# Binding a mixed polar and nonpolar site on a Mucorales MPN domain

A surface that mixes hydrophobic side chains with acids and amides poses a double problem: a binder must shield the greasy parts from water while leaving the polar groups solvated or suitably paired. Our target, an MPN domain-containing protein from Mucorales, has such a site.

Target sequence: MTIQVGPRAFALPLLHAAKHPEALVCGVLLGQVHADGSLDVKTGIPFFHHWTSMSPMLEIALQQAELAAKQLDLKVIGWYQANARNKDNALHENAVRVANVIKKNSGDAIVFMVNNDKMGQLHDIKDGSVISPYIFRENQWRGVKQAFSKDSEVVLSYEETYPKVRGMFSSGSYNRLVDFDEHLEDVSLSWLEYCRST

Starting minibinder, 85 residues: SDDEELFNKKLYEELVDLIEGFFQILKKKKMSDKELEKFLEEFIEEFKVFMDRYKDVNSEEIKELMSQFLTLLKDMLEDVKKKNQ

In silico complex, binder last:
């Protein structure tokens, strides 16, 4: 059973964290859950850069994300998060609570935790170590060994993902990313544009 | 202006989306009265931030809808607080 991760799903947490380097950032991952238990993680939607725990606005954002995903023939199948502190890469209870809701709603889920201390190398990214995926197995969320290598349970679906990420960072495209927080502050900005783009 | 009219349309749509989202959560999530009280308190605080952000919008329709929704939320909170006494 292999989880396939598309380039836009891999890039989004990194773009979001880069835009808000001093803040906790979070959002959801969109994709497909197959009958054999495999996942295709295709894209995502950025939610917050001012967040600490489950809240009514998070529940509204999740509902809106489900509607947007449905229009793309996708489901909300994951959560991503970069913690606020540079050396805090751990999967904390706040992320686990949201991940459990997503898993209940969609049947399976994946979590991407950004390793903040590796964000400084994205101009030269050569492997996937900047993201630590977690999957729910044996009644717990566990990390994935050698994530994004060819022998891993979690792999990249596009061979040119790292060059693509390098290009996004060199061009500064992360500055154009809009999350739900920013949309609520200025409704003319679209927090759903990223998932609707190819 | 056309820019102001487009902005007001987008703001109205977002306000409707927030209101509909709120009621969908109530329908789907079976909350105890204690859980509902906490949910309402938190939502009201978040909605007040949204209202304050757009308090100067040039649309009486939007201002009235925000005020009516806030009043509804406060009435619901008062009712559930009475149940929890």
């Amino acid at each position: 059973m292999t989880i396939q991760v598309g380039p836009r799903a891999f890039a989004l947490p990194l773009l979001h964290a880069a835009k808000h380097p001093e803040a906790l950032v979070c959002g959801v991952l969109l994709g497909q859950v197959h009958a054999d238990g495999s996942l295709d993680v295709k894209t995502g939607i950025p939610f917050f850069h001012h967040w600490t725990s489950m809240s009514p606005m998070l529940e509204i954002a999740l509902q809106q994300a489900e509607l947007a995903a449905k229009q793309l023939d996708l489901k909300v199948i994951g959560w991503y998060q970069a913690n606020a502190r540079n050396k805090d890469n751990a999967l904390h209870e706040n992320a686990v609570r949201v991940a459990n809701v997503i898993k209940k709603n969609s049947g399976d889920a994946i979590v991407f935790m950004v390793n903040n201390d590796k964000m400084g190398q994205l101009h030269d990214i050569k492997d996937g170590s900047v993201i630590s995926p977690y999957i729910f197995r044996e009644n717990q969320w566990r990390g994935v060994k050698q994530a994004f290598s060819k022998d891993s349970e979690v792999v990249l679906s596009y061979e040119e993902t790292y060059p693509k990420v390098r290009g996004m960072f060199s061009s500064g495209s992360y500055n154009r990313l809009v999350d739900f927080d920013e949309h609520l502050e200025d409704v003319s900005l679209s927090w759903l544009e990223y998932c609707r783009s190819t | 202006s056309d820019d102001e009219e487009l902005f007001n349309k987008k703001l109205y749509e977002e306000l409707v989306d927030l209101i509909e989202g709120f009621f969908q959560i109530l329908k789907k999530k079976k909350m105890s009265d204690k859980e509902l009280e906490k949910f309402l308190e938190e939502f009201i605080e978040e909605f007040k931030v949204f209202m304050d952000r757009y308090k100067d919008v040039n649309s009486e329709e939007i201002k009235e809808l925000m005020s009516q929704f806030l009043t509804l939320l406060k009435d619901m909170l008062e009712d559930v607080k009475k149940k929890n006494q």

Every structure and binding outcome here is a computed prediction, and none comes from an experiment.

The binder's first two helices face two stretches of the target. One is helical and includes Pro56, Met57, Glu59, Ile60, Gln63 and Gln64. The other runs from His183 to Ser188, where a helix gives way to a loop. Each candidate is made from the best design so far and compared with it.

## The hydrophobic patches at target Ile60 and Val187

The first candidate carries L18Y. Binder Leu18, on helix 1, rests against target Met57 and Ile60. The predicted effect on binding is strongly unfavorable. No reliable bound arrangement emerges, perhaps because tyrosine is too bulky for this space.

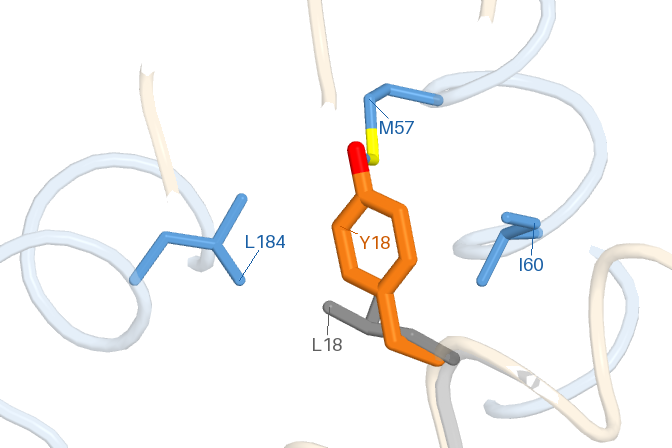
L18Y laid onto the earlier design's pose, with the old side chain gray, the new one orange, and target Met57, Ile60 and Leu184 blue. Only one of the repeated predictions is pictured each time, with dashes for its possible hydrogen bonds; a bond that most other predictions lack is treated as absent in the text.

Next come L11N and Y54E. Binder Leu11, on helix 1, touches target Val187, while Tyr54, on helix 2, meets Leu184 and Val187 and hydrogen-bonds to the target backbone from Leu184 through Val187. Together, the swaps appear to disfavor predicted binding heavily. The binder's placement becomes uncertain, and either swap could be responsible, since both remove nonpolar cover from Val187.

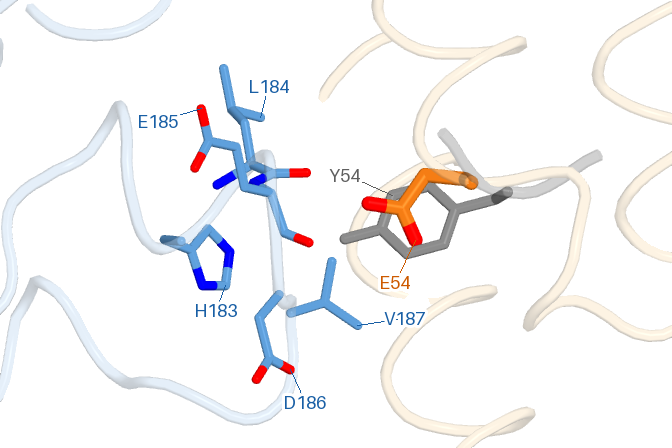
Y54E laid onto the earlier pose, beside target His183 through Val187.

Another candidate combines G21Y, I25L and Y54A. On binder helix 1, Gly21 grazes target Ile60 and Gln63, and Ile25 lies against Glu59 and Ile60; binder Tyr54 holds the target loop. With these in place, modelled binding is far weaker than for the start. There is no dependable pose, so crowding on helix 1 cannot be separated from the loss of Tyr54.

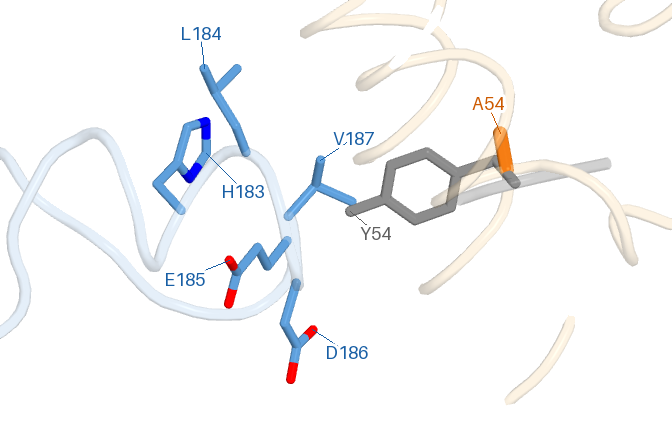
Y54A laid onto the earlier pose, beside target His183 through Val187.

## Around target Gln63 and Gln64

G21T changes only the binder glycine that skims target Ile60 and Gln63. Introduced into this binder, it is a large predicted improvement and is carried forward. Thr21 nestles against Ile60, Gln63 and Gln64 and hydrogen-bonds to Gln64. Threonine probably fills a gap, with a methyl group suited to nonpolar surface and a hydroxyl suited to the amide.

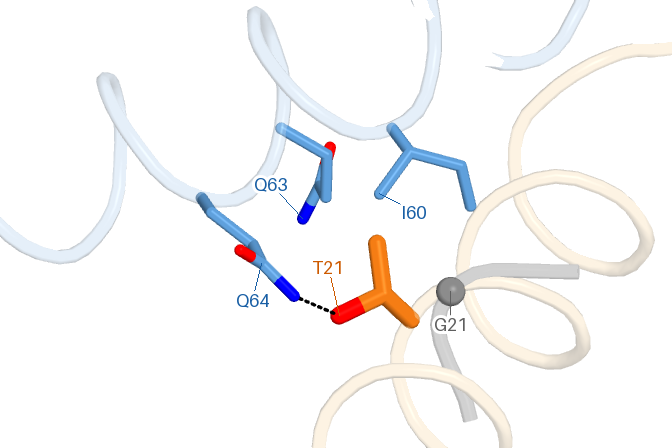
G21T with target Ile60, Gln63 and Gln64.

L18I replaces the binder leucine touching target Met57 and Ile60 with its isomer. The computed effect is sharply unfavorable. Ile18 only brushes Ile60 and Leu184, suggesting that branching nearer the backbone fits this patch less closely.

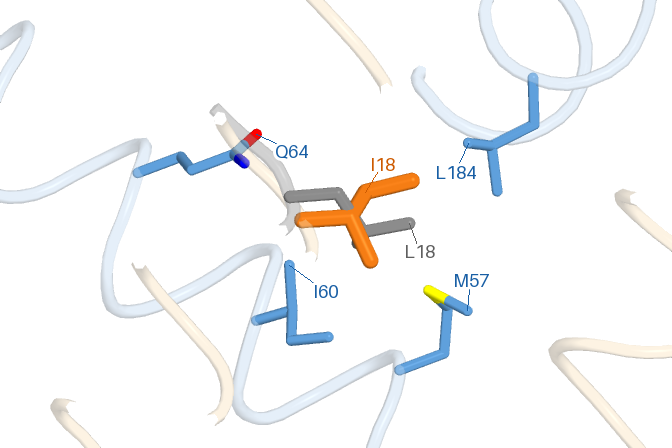
L18I with target Met57, Ile60, Gln64 and Leu184.

Now consider D17Y, Q24N and E46G. On binder helix 1, Asp17 scarcely reaches target Gln64 and Gln24 hydrogen-bonds to Gln63. On helix 2, Glu46 contacts target Pro56 and Met57 and bonds to the Met57 backbone. As a group, the swaps are predicted to disfavor binding greatly. No clear pose results; a shorter amide may miss Gln63, and glycine may both remove contacts and loosen helix 2.

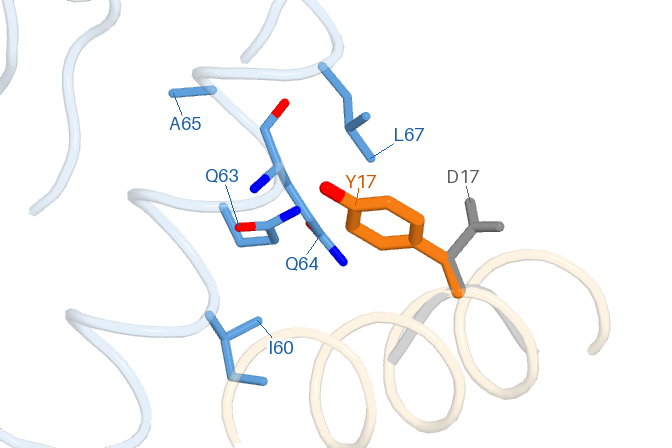
D17Y laid onto the earlier pose, near target Ile60, Gln63, Gln64 and Leu67.

T21S comes paired with R53N. Binder Thr21 sits among target Ile60, Gln63 and Gln64, while Arg53, on helix 2, engages Glu185 through packing, a salt bridge and a backbone hydrogen bond. With both in place, expected binding is weaker than for the best design so far. Both new residues keep their hydrogen bonds, but Ser21 packs against Ile60 alone and Asn53 loses the packing and salt bridge. Hydrogen bonding therefore seems only part of what these positions supply.

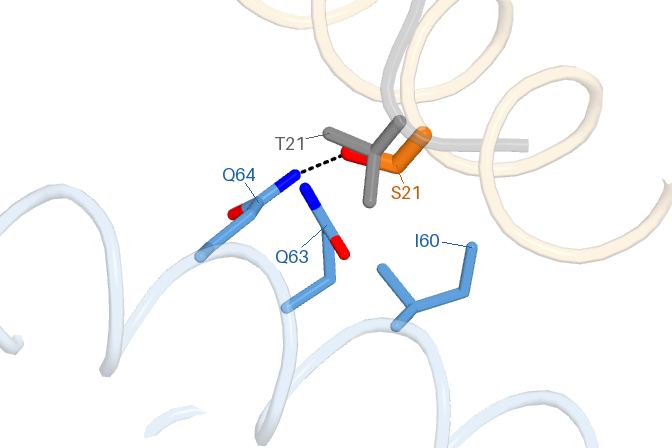
T21S with target Ile60, Gln63 and Gln64.

## The flanks at target Pro56, Glu59 and Val187

L11M, L18I and F39M exchange hydrophobic side chains. Binder Leu11 touches target Val187, Leu18 touches Met57 and Ile60, and Phe39, on helix 2, covers Pro56 and Glu59. In this binder, the trio is a major predicted setback. The complex is too uncertain to interpret, though side-chain shape plausibly matters as well as greasiness.

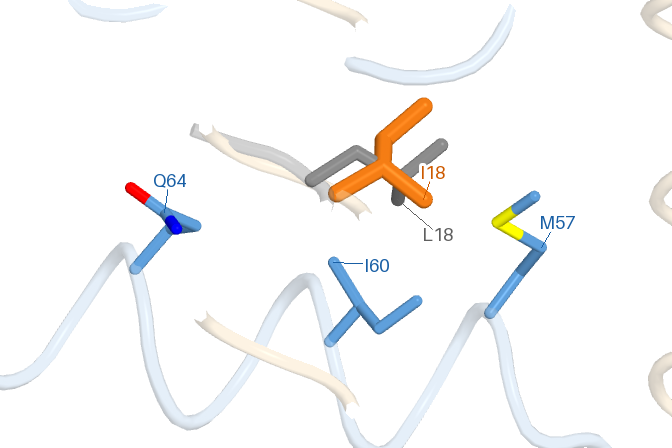
L18I with target Met57, Ile60 and Gln64.

The next swaps are F7H, L11Y and F43G. Binder Phe7 and Leu11 meet target Val187 from helix 1, and Phe43 meets Pro56 and Ile60 from helix 2. Their modelled effect is severely unfavorable. The binder finds no convincing placement, possibly because one patch loses an aromatic ring while the other receives polar groups.

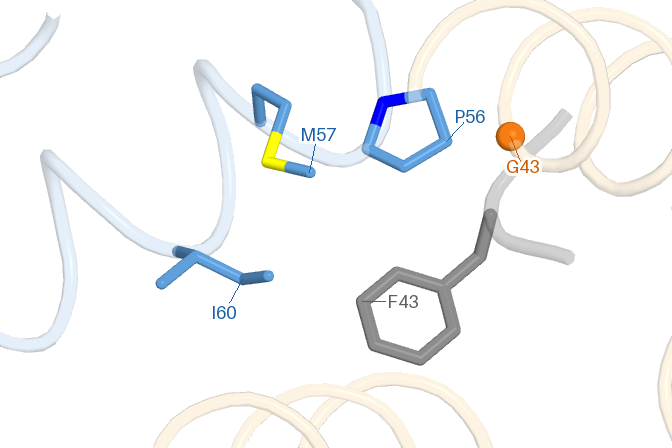
F43G with target Pro56, Met57 and Ile60.

K29I alters a binder loop lysine that forms a salt bridge with target Glu59. Taken on its own, it appears to disfavor predicted binding strongly. Ile29 hardly reaches Glu59, and binder Leu18 loses contact with target Met57. The charge pair may help hold this end of the binder in register.

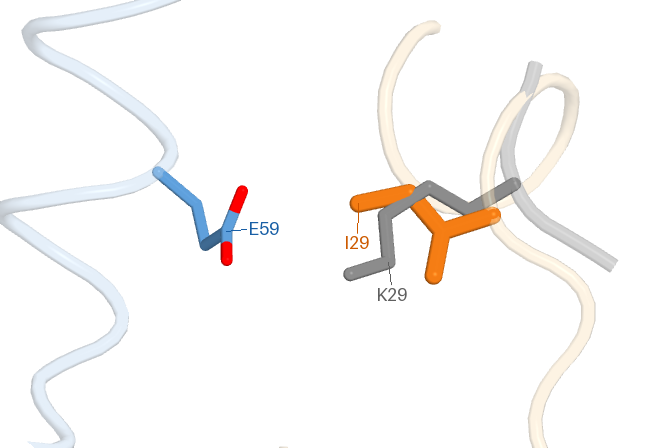
K29I with target Glu59.

L11Y, K29S and R53S change the binder leucine on target Val187 and the basic residues paired with Glu59 and Glu185. With these in place, computed binding is far weaker than for the best design so far. No trustworthy pose remains. Serine cannot form salt bridges, which may contribute, as may the bulk of Tyr11.

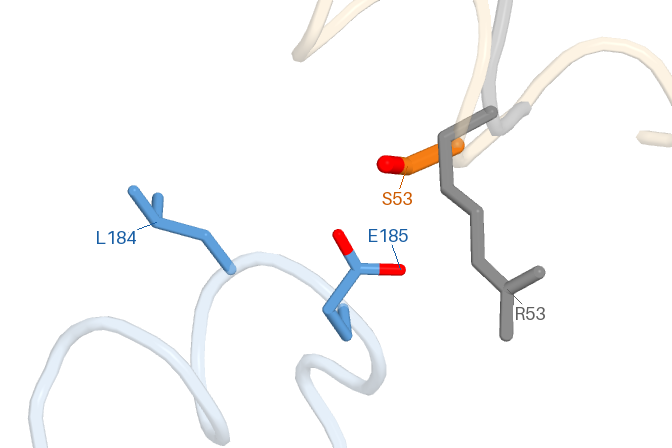
R53S laid onto the earlier pose, beside target Leu184 and Glu185.

E42N changes a glutamate on binder helix 2 that leans on target Pro56. Introduced here, it is a large setback for predicted binding. Asn42 still touches Pro56, so the contacts do not explain the result. Asparagine's poorer helix-forming tendency is one possibility.

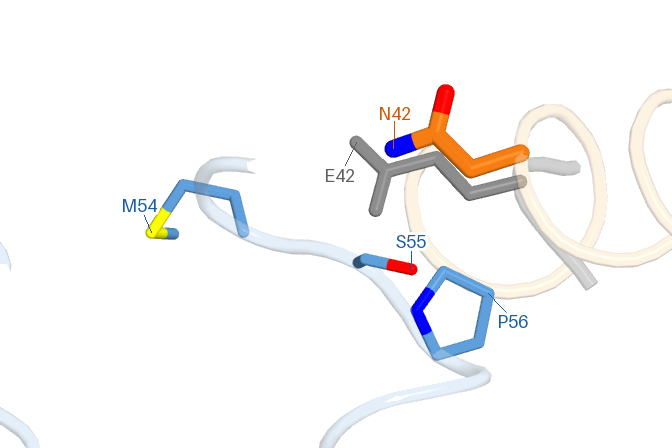
E42N with target Met54, Ser55 and Pro56.

## Target His183 to Ser188

Take K10T, E42Y and Y54I together. Binder Lys10, on helix 1, touches target Ser188, Glu42 touches Pro56, and Tyr54 bonds to the backbone from Leu184 through Val187. The expected effect on binding is very unfavorable. The pose is unresolved; isoleucine's side chain cannot hydrogen-bond, but any of the swaps could contribute.

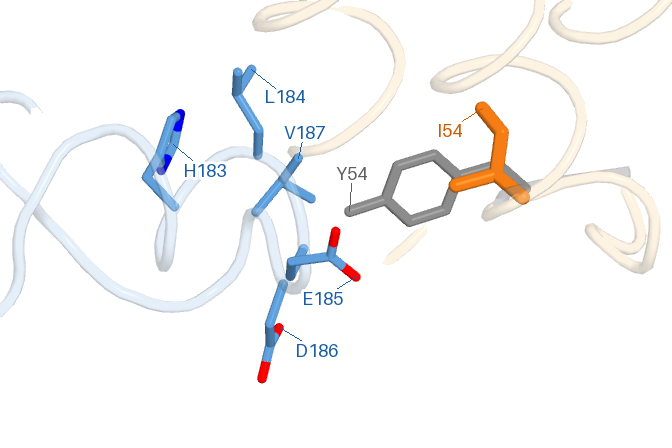
Y54I laid onto the earlier pose, beside target His183 through Val187.

K10Y, E14N and I25V all lie on binder helix 1. Lys10 meets target Ser188, Glu14 hydrogen-bonds to His183 and touches it and Val187, and Ile25 meets Glu59 and Ile60. Jointly they appear to favor predicted binding, and all are carried forward. Tyr10 keeps the Ser188 contact, Asn14 keeps the His183 bond and Val187 contact, and both Val25 and binder Gln24 now pack against Gln63. Shorter side chains may let the helix settle better, though no single swap can take the credit.

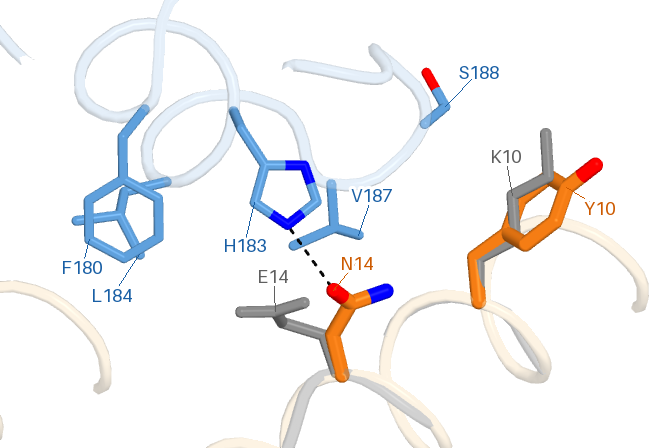
E14N and K10Y with target His183, Leu184, Val187 and Ser188.

L18I is now paired with Y54K. Binder Leu18 here touches target Ile60, while Tyr54 touches Val187 and bonds to the nearby backbone. With both in place, modelled binding is about the same as for the best design so far, and neither is kept. Ile18 makes only glancing contacts, Lys54 bonds to the Leu184 and Glu185 backbone, and binder Arg53 gains a salt bridge to Glu185. These polar contacts may offset looser packing, or L18I may cost less in this background.

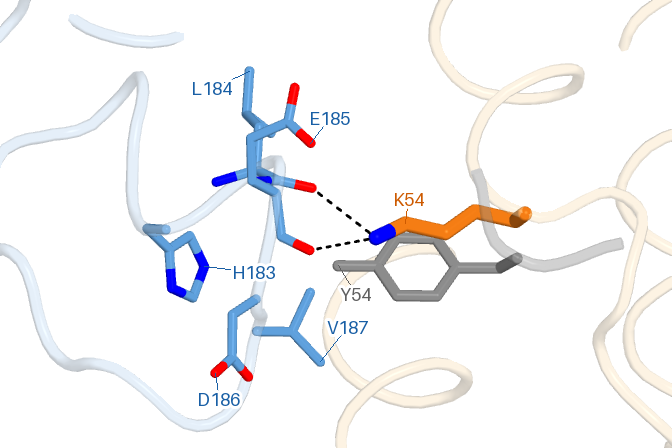
Y54K with target His183 through Val187.

Y10N replaces the binder tyrosine resting on target Ser188. In this design, it is a large predicted setback. Asn10 has no lasting target contact, and binder Phe7 loses hold of Val187. Position 10 probably needs reach, which lysine and tyrosine both offer.

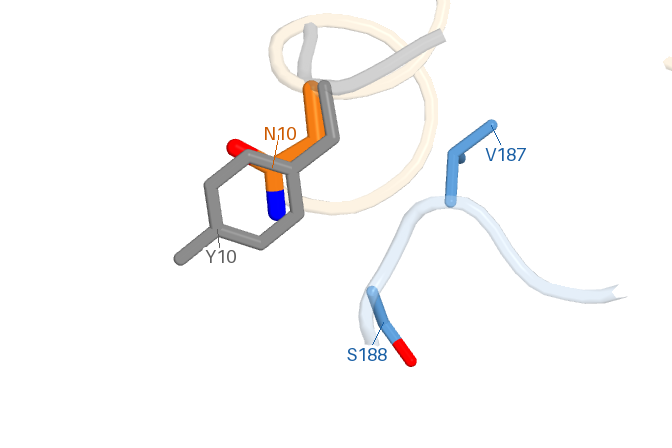
Y10N with target Val187 and Ser188.

Y10K and N14A change that same tyrosine and the binder asparagine that bonds to target His183 and touches Val187. Their predicted effect is favorable, and both are kept. Lys10 contacts Ser188, Ala14 touches Val187 without the His183 bond, and binder Phe50 now reaches Val187 too. Small, helix-friendly alanine may allow closer packing, although its effect is not isolated.

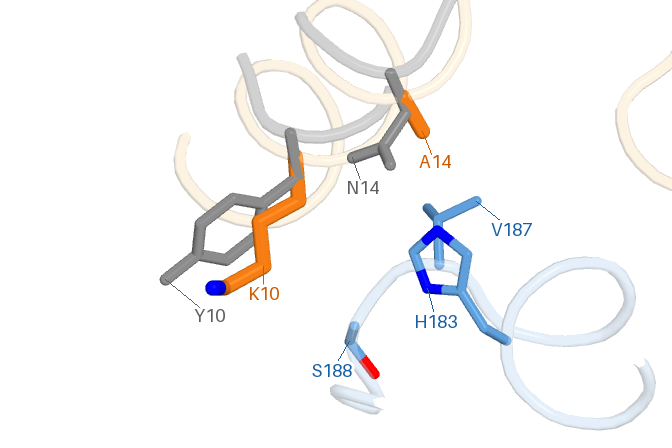
N14A and Y10K with target His183, Val187 and Ser188.

## The whole interface

This candidate is the best overall. It differs from the start by E14A, G21T and I25V, and is predicted to bind far better, with a confidently modelled interface.

Final sequence: SDDEELFNKKLYEALVDLIETFFQVLKKKKMSDKELEKFLEEFIEEFKVFMDRYKDVNSEEIKELMSQFLTLLKDMLEDVKKKNQ

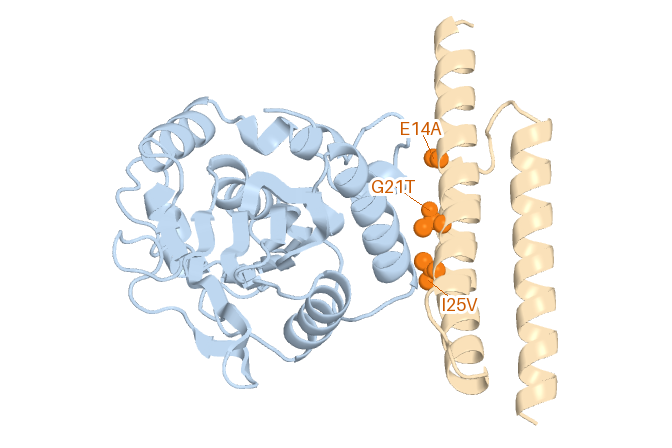
The final complex, with the target pale blue, the binder pale orange and side chains that differ from the start as orange spheres.

The predictions favor hydrophobic cover on both patches: binder Leu18, Val25, Phe39 and Phe43 over target Pro56, Met57 and Ile60, and binder Phe7, Leu11, Ala14 and Phe50 around target Val187. The clearest single gain comes from threonine at binder position 21, which combines packing with a hydrogen bond to target Gln64.

At the edges, they favor Lys29 opposite target Glu59, glutamate over asparagine at binder position 42, and a long side chain at position 10. Binder positions 53 and 54 seem to suit long polar side chains that reach target Glu185 and the neighboring backbone, though that evidence comes from combined swaps. A hydrogen bond to target His183 appears dispensable. The predictions argue against tyrosine at binder position 18, isoleucine there as a lone swap, losing the Glu59 charge pair, and combinations that strip nonpolar cover from either patch.